The target is an ABM domain-containing protein from Gammaproteobacteria. Its binding site is a largely helical surface bordered by loops and strand residues, mixing hydrophobic and charged side chains.

Target sequence: MELNTDSGHVTVIIDVSFTESPEVVTAFIRDEQTPFIVNQGGDQLERFEWYLDEDSQSGTLIEAFHSPAAWEILADKVLGSPVNIRFGELFTINNFTVLGALTPKLNEKLQAMNPQIKSYVGGAC

Starting design, a 65-residue minibinder: GRERRRLSAEEALEAIRFFYFNYLGFVSRARRRRGPNGRLSDEDEREIRRLAAELRAAVEAAEQQ

Here is the predicted structure of the unmutated complex.
Amino acid sequence: MELNTDSGHVTVIIDVSFTESPEVVTAFIRDEQTPFIVNQGGDQLERFEWYLDEDSQSGTLIEAFHSPAAWEILADKVLGSPVNIRFGELFTINNFTVLGALTPKLNEKLQAMNPQIKSYVGGAC
Amino acid sequence: GRERRRLSAEEALEAIRFFYFNYLGFVSRARRRRGPNGRLSDEDEREIRRLAAELRAAVEAAEQQ
């Protein structure tokens, strides 16, 4: 019997700002992005949650995956989609954080986002 | 002929990843430089169009596989 020395989970935290009205961005989140991502994510996606501060017009998206491979699978399905392009049109990304492990290829490609990457060191999940 | 189609499909997926993150990163940096109501420069607009065109080409290539 071997201990699980790796949590395996990956959490992505994206901090954004937006200039469109809160109503427009909320409609995109609820009616377009979330249904699409959940449908494409299936068993790969553990968490997909948005939080907004309407007064400052800022927000945070939290995505969680059971493994680095799960994130790569979802990314391959969605990165070129109209939904992901629209995300880039509506939001300015101010910070991009990855909690967990990455494959070398995914890490290389993410450098364009100037991500903060932090490794798992322990916890209860 | 060479085994171009399989390499093209794999290359198309790699290009989608590359150009999407470069597009998203560049657009966000350009907007931060200009502020919420600022107009992007002609140079920034050109680069955004180039990145978007490359992304579209990569998507089309992947769909042909």

All structures and outcomes here are computed, and none comes from an experiment. Each trial mutates the running best, which is initially the starting design and is replaced only by a variant predicted to bind better.

## Trial 1

Is p.Leu24Ala/p.Leu55Ile worth synthesizing for tighter binding?

Prediction: No, it probably binds far worse. In the binder's first helix, Leu24 packs against target Phe87, Ile93 and Met113; in its second, Leu55 meets target Gly80 and Ile85. The variant cannot be placed reliably. Alanine may leave a hydrophobic cavity, but either mutation could be responsible.

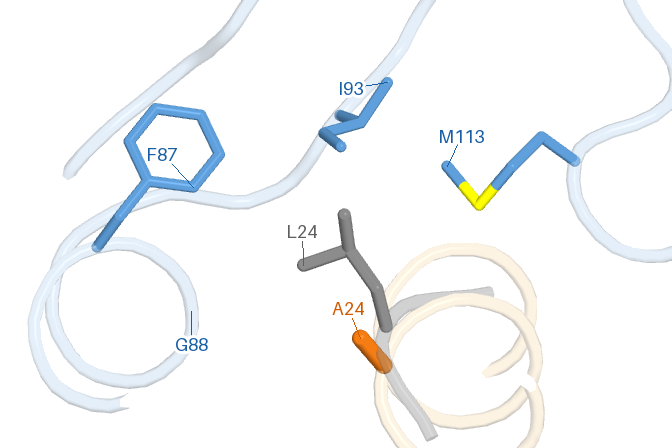
Position 24 in p.Leu24Ala beside target Phe87, Ile93 and Met113, with the old side chain gray, the new one orange and target residues blue. These views use one predicted model apiece and draw its polar contacts as dashes; a bond that most other predictions lack is treated as absent in the text.

## Trial 2

Is p.Arg29Ile expected to increase affinity?

Prediction: No, a large decrease is expected. The binder's Arg29, in the first helix, hydrogen-bonds to the backbone of target Ala112. Isoleucine's side chain cannot do this, which may be why no dependable pose emerges.

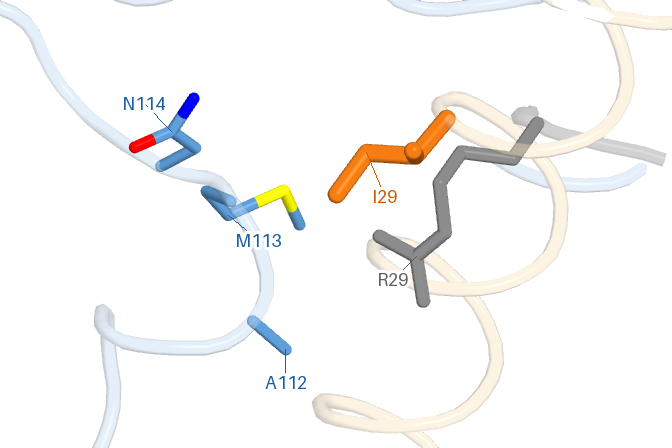
p.Arg29Ile near target Ala112, Met113 and Asn114.

## Trial 3

Does p.Arg17Ser/p.Arg29Asn hurt or help binding?

Prediction: It hurts. Replacing first-helix Arg17 removes a salt bridge to target Asp76 and packing on Leu79, although serine touches and hydrogen-bonds to target Lys109. The shorter Asn29 loses the bond to target Ala112 and only grazes Asn114. The two effects cannot be separated here.

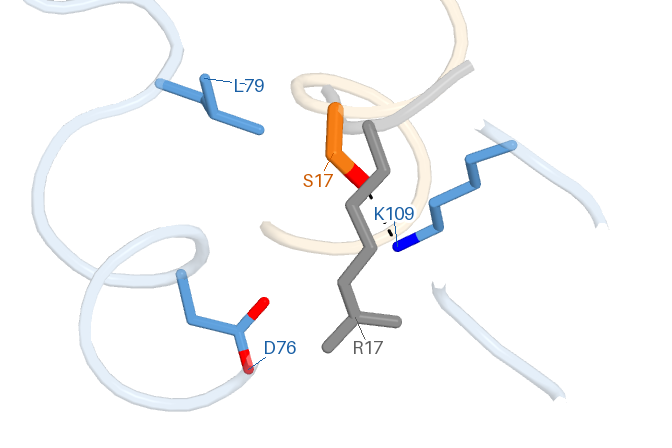
p.Arg17Ser with target Asp76, Leu79 and Lys109.

## Trial 4

After p.Tyr20Trp/p.Pro36Thr, how well does the binder bind?

Prediction: Probably much less well, with no credible pose. First-helix Tyr20 packs on target Leu79 and Asn84 and hydrogen-bonds to the Asn84 backbone, an arrangement that bulkier tryptophan may not fit. The binder's loop residue Pro36 only brushes target Thr19, but could also contribute.

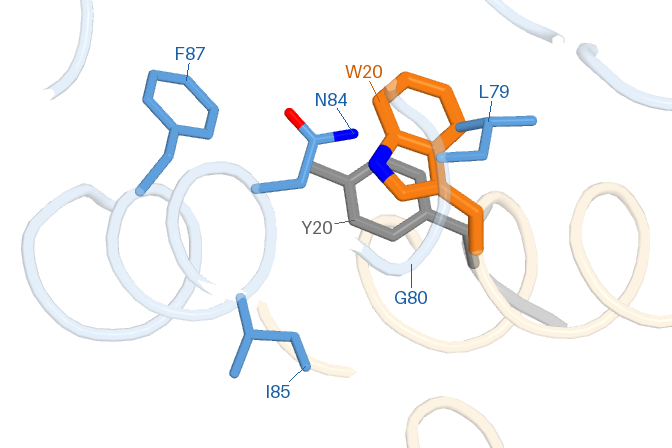
p.Tyr20Trp beside target Leu79 and Asn84.

## Trial 5

Is p.Tyr20Ile a poorer binder than the running best?

Prediction: Yes, far poorer, and its placement is uncertain. Isoleucine is hydrophobic but lacks both ring and hydroxyl. The site around target Leu79 and Asn84 seems to favor tyrosine's combination of shape and hydrogen bonding.

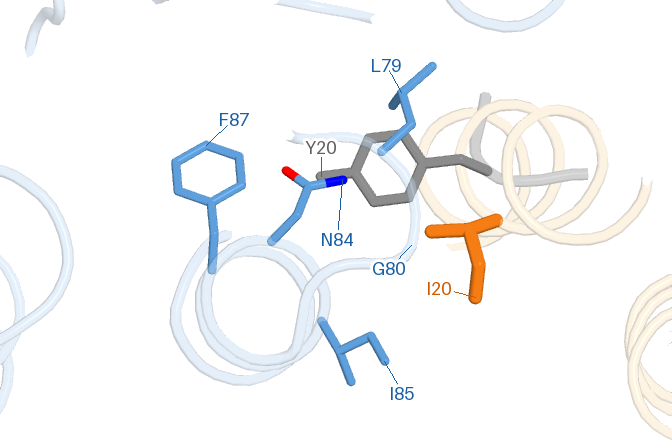
p.Tyr20Ile beside target Leu79 and Asn84.

## Trial 6

Is p.Tyr23Leu worth making for tighter binding?

Prediction: No, it probably binds much worse. The binder's Tyr23, in the first helix, only skims target Ile85 and Glu89, yet leucine leaves the complex without a trustworthy pose. Such light contacts do not explain so large an effect.

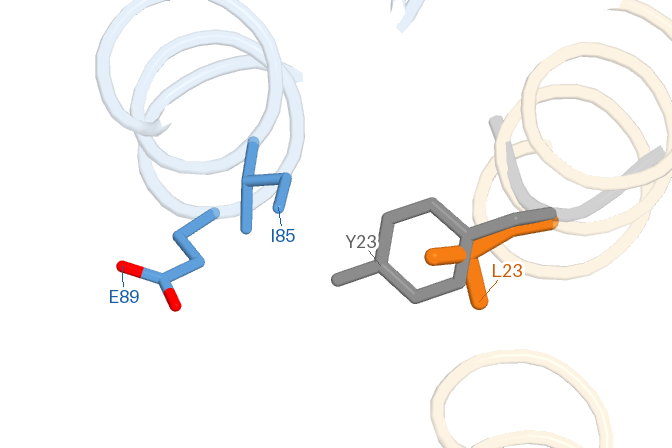
p.Tyr23Leu, laid onto the earlier design's pose, with target Ile85 and Glu89.

## Trial 7

Should p.Phe21Met raise affinity?

Prediction: No, a large drop is expected. First-helix Phe21 sits among target Leu79, Lys109, Leu110 and Met113. Methionine gives no reliable pose, perhaps because a flexible chain fills this hydrophobic patch less well than a flat, rigid ring.

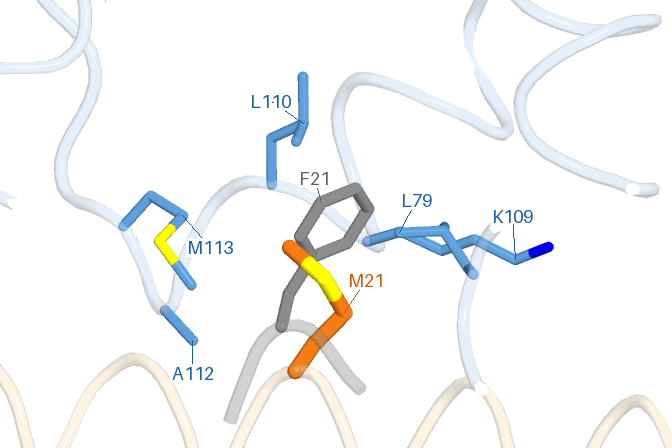
p.Phe21Met among target Leu79, Lys109, Leu110 and Met113.

## Trial 8

Does p.Tyr23Thr/p.Pro36Glu help or hurt?

Prediction: It hurts greatly, and the docking is uncertain. Threonine removes the ring near target Ile85 and Glu89, while glutamate adds charge and flexibility to the binder's loop. The result echoes Leu23, although the loop mutation may share the blame.

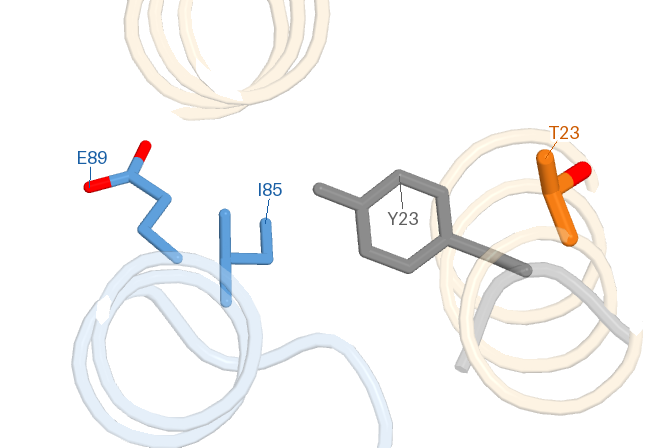
p.Tyr23Thr near target Ile85 and Glu89.

## Trial 9

How well does the binder bind after p.Arg17Ala/p.Arg32Lys?

Prediction: Probably better than before, so this becomes the running best. Ala17 gives up the contacts with target Asp76 and Leu79 but still packs on Lys109. First-helix Lys32 keeps arginine's hydrogen bond to the target's Ile93 backbone and adds packing on Thr92. Neither mutation can take sole credit, but the Asp76 salt bridge appears dispensable.

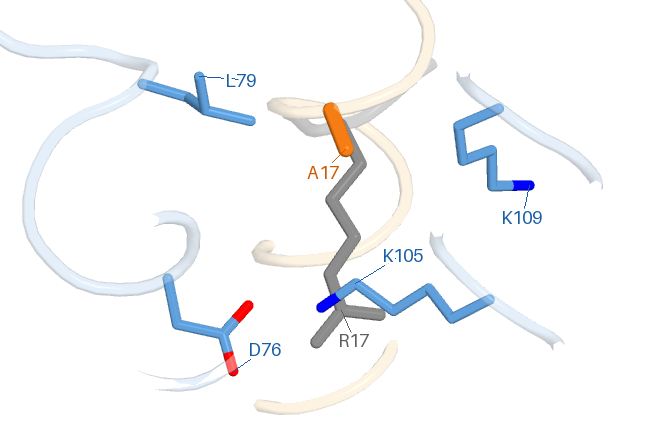
p.Arg17Ala with target Asp76, Leu79 and Lys109.

## Trial 10

Is p.Phe21Leu a weaker binder than the running best?

Prediction: Yes, far weaker. Leucine touches the same target residues as phenylalanine, but neighbors rearrange: binder Ile16 moves from target Leu79 to Gly80, and binder Leu13 leaves target Asp76. Reaching the same partners apparently does not replace the ring's fit.

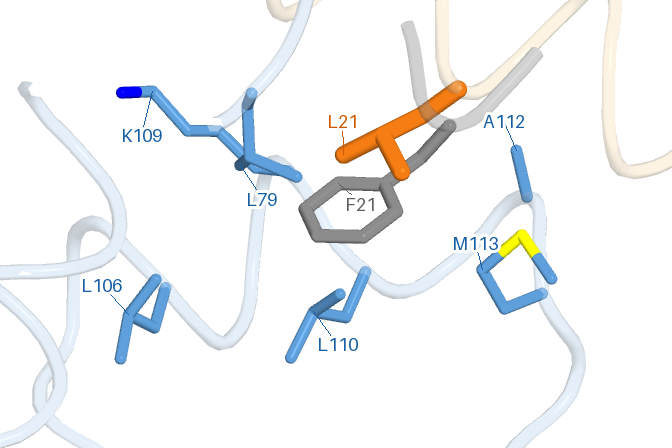
p.Phe21Leu among target Leu79, Lys109, Leu110 and Met113.

## Trial 11

Is p.Leu13Arg worth synthesizing to tighten binding?

Prediction: No, it probably binds worse. First-helix Leu13 packs against target Asp76. Arginine could in principle pair with that acid, but hardly reaches it, and binder Ser28 also loses its packing on target Thr92. A nearby opposite charge does not guarantee a salt bridge.

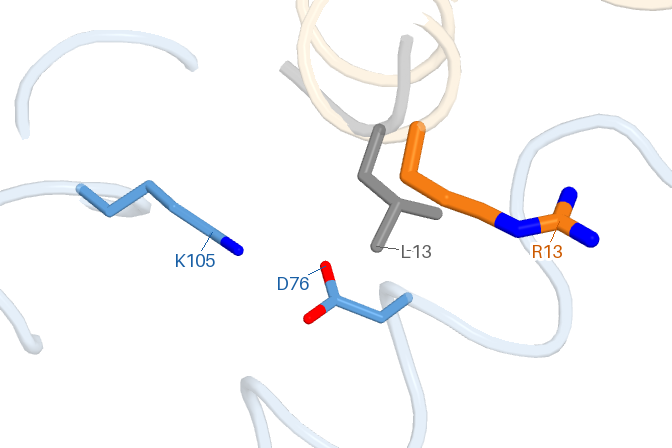
p.Leu13Arg near target Asp76 and Lys105.

## Trial 12

Is p.Glu14Ile expected to increase affinity?

Prediction: No, a large decrease is expected. First-helix Glu14 packs on target Lys105 and Lys109 and forms a salt bridge with the latter. Isoleucine keeps only a glancing contact with Lys109, suggesting that these lysines favor an acidic partner.

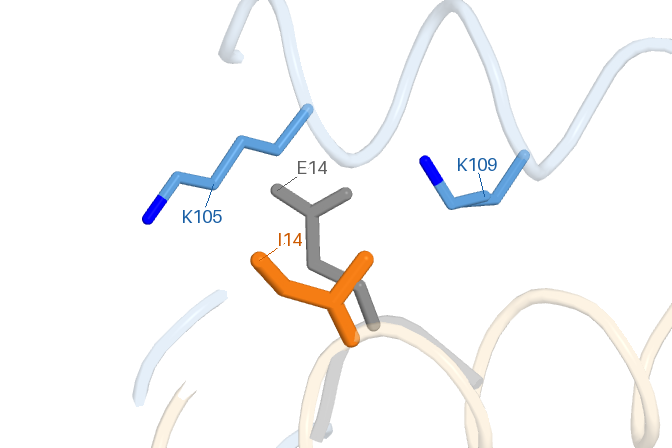
p.Glu14Ile beside target Lys105 and Lys109.

## Trial 13

Does p.Tyr23Trp hurt or help binding?

Prediction: It helps, and is carried forward with Ala17 and Lys32. In the design being mutated, Tyr23 rests on target Gly88; tryptophan covers Ile85 and Glu89 as well. The broader ring plausibly outweighs binder Leu24's lost contact with target Phe87, consistent with the poor showing of smaller residues at position 23.

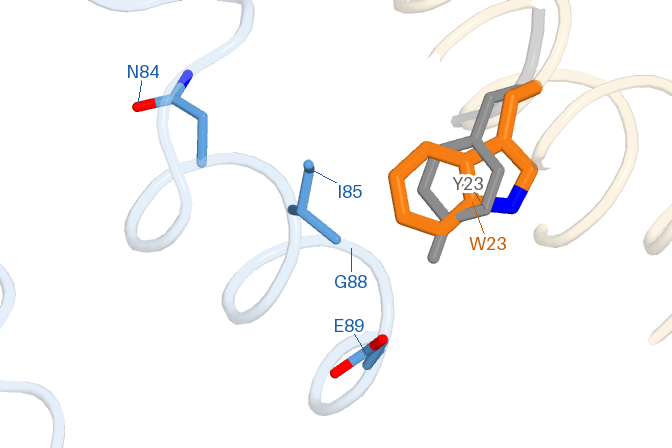
p.Tyr23Trp against target Ile85, Gly88 and Glu89.

## Trial 14

After p.Ile16Leu/p.Val27Ile, how well does the binder bind?

Prediction: Probably far less well. Both mutations lie in the first helix. Position 16 trades target Leu79 for Gly80, while position 27 still only grazes target Gly88. Binder Phe18 and Leu55 lose their packing on target Lys109 and Ile85, respectively. These conservative swaps may disturb how the helices sit, though neither is tested alone.

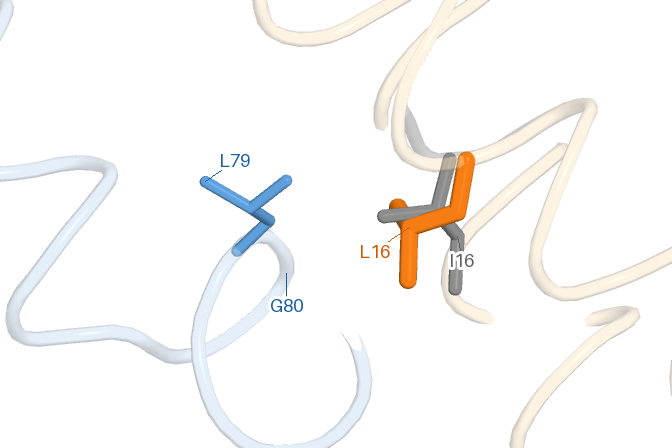
p.Ile16Leu beside target Leu79 and Gly80.

## Trial 15

Is p.Phe21Lys a poorer binder than the running best?

Prediction: Yes, much poorer, with no convincing pose. Like methionine and leucine, lysine lacks the ring. It would also bring positive charge into a hydrophobic patch beside target Lys109.

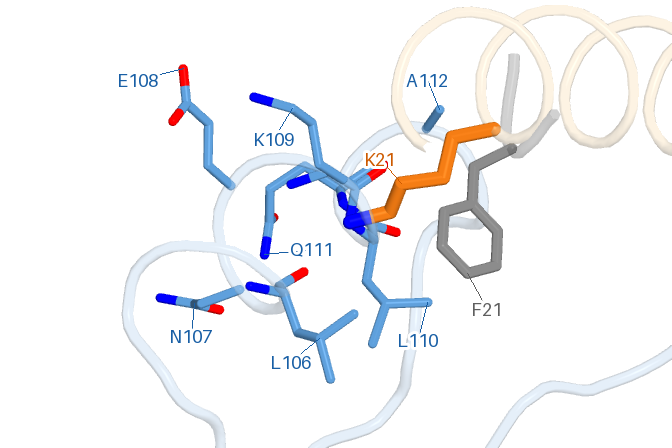
p.Phe21Lys, laid onto the earlier design's pose, near target Lys109, Leu110 and Ala112.

## Trial 16

Is p.Asn22Pro worth making for tighter binding?

Prediction: No, it probably binds far worse. The binder's Asn22 packs on target Ala112, whereas proline makes no lasting contact. The pose shifts, and binder Phe18 and Trp23 lose target Lys109 and Glu89, respectively. Proline lacks a backbone amide hydrogen and likely distorts the first helix.

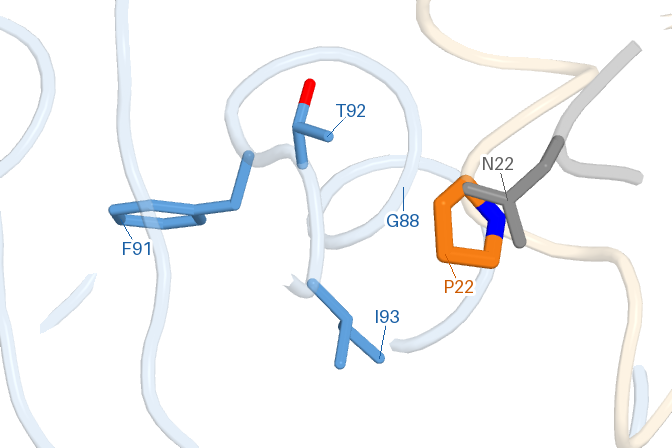
p.Asn22Pro, with the old binder laid onto the new pose, near target Gly88, Phe91, Thr92 and Ile93.

## Trial 17

Should p.Glu14Asp/p.Phe18Glu raise affinity?

Prediction: No, little change is expected, so the running best stays. Asp14 keeps the salt bridge to target Lys109 but loses packing on both lysines. First-helix Glu18 packs on Lys109, as phenylalanine does, and adds its own salt bridge. The gain and loss may cancel.

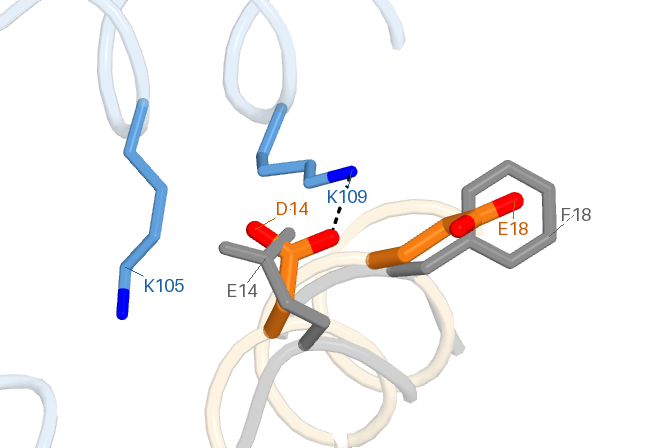
p.Glu14Asp/p.Phe18Glu beside target Lys105 and Lys109.

## Trial 18

Does p.Leu55Phe help or hurt?

Prediction: It hurts. The second-helix leucine packs on target Ile85, and phenylalanine additionally reaches Leu79 and Gly80. However, binder Trp23 loses its contact with target Glu89, so the extra bulk may unsettle neighboring packing.

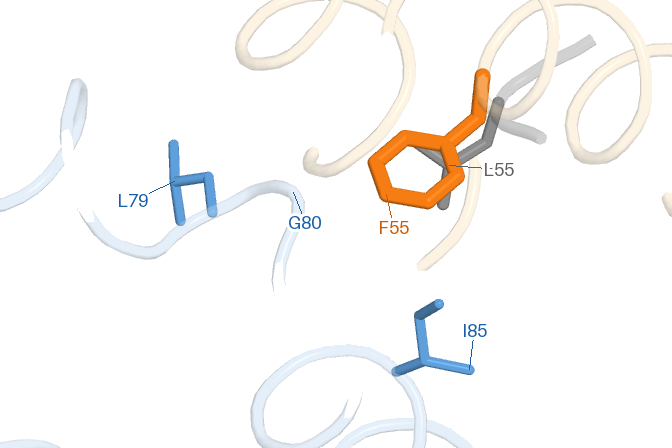
p.Leu55Phe against target Leu79, Gly80 and Ile85.

## What the target favors

The best design carries p.Arg17Ala/p.Tyr23Trp/p.Arg32Lys. It has a confidently modelled interface and is predicted to bind far better than the starting design.

Final sequence: GRERRRLSAEEALEAIAFFYFNWLGFVSRARKRRGPNGRLSDEDEREIRRLAAELRAAVEAAEQQ

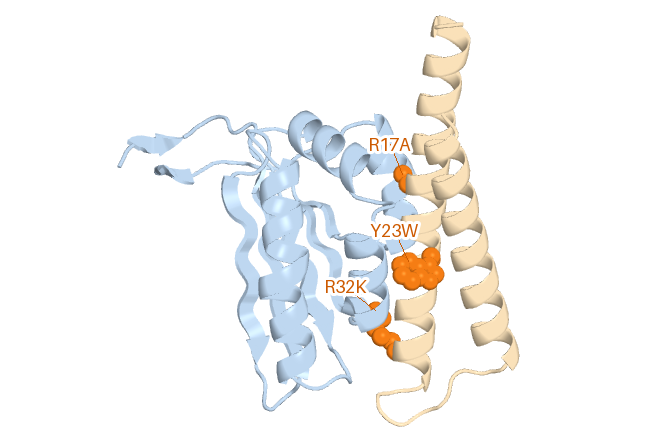
The final complex, with the target pale blue, the binder pale orange and side chains that differ from the start as orange spheres.

The predictions favor an aromatic core on the binder's first helix: Phe21 against target Leu79, Lys109, Leu110 and Met113, Tyr20 bonding to the target's Asn84 backbone, and Trp23 spanning target Ile85 to Glu89. Binder Leu13, Ile16, Leu24 and Leu55 supply the surrounding hydrophobic packing.

At the edges, they favor an acid at binder position 14 facing target Lys109, and Arg29 bonding to the target's Ala112 backbone. Binder Ser28, Arg31 and Lys32 also hydrogen-bond to target backbone, and Ala17 is favored in combination with Lys32.

The changes to avoid, by these predictions, are removing the core rings, placing charge at binder position 13 or 21, enlarging Leu55, and putting proline in the middle of the first helix.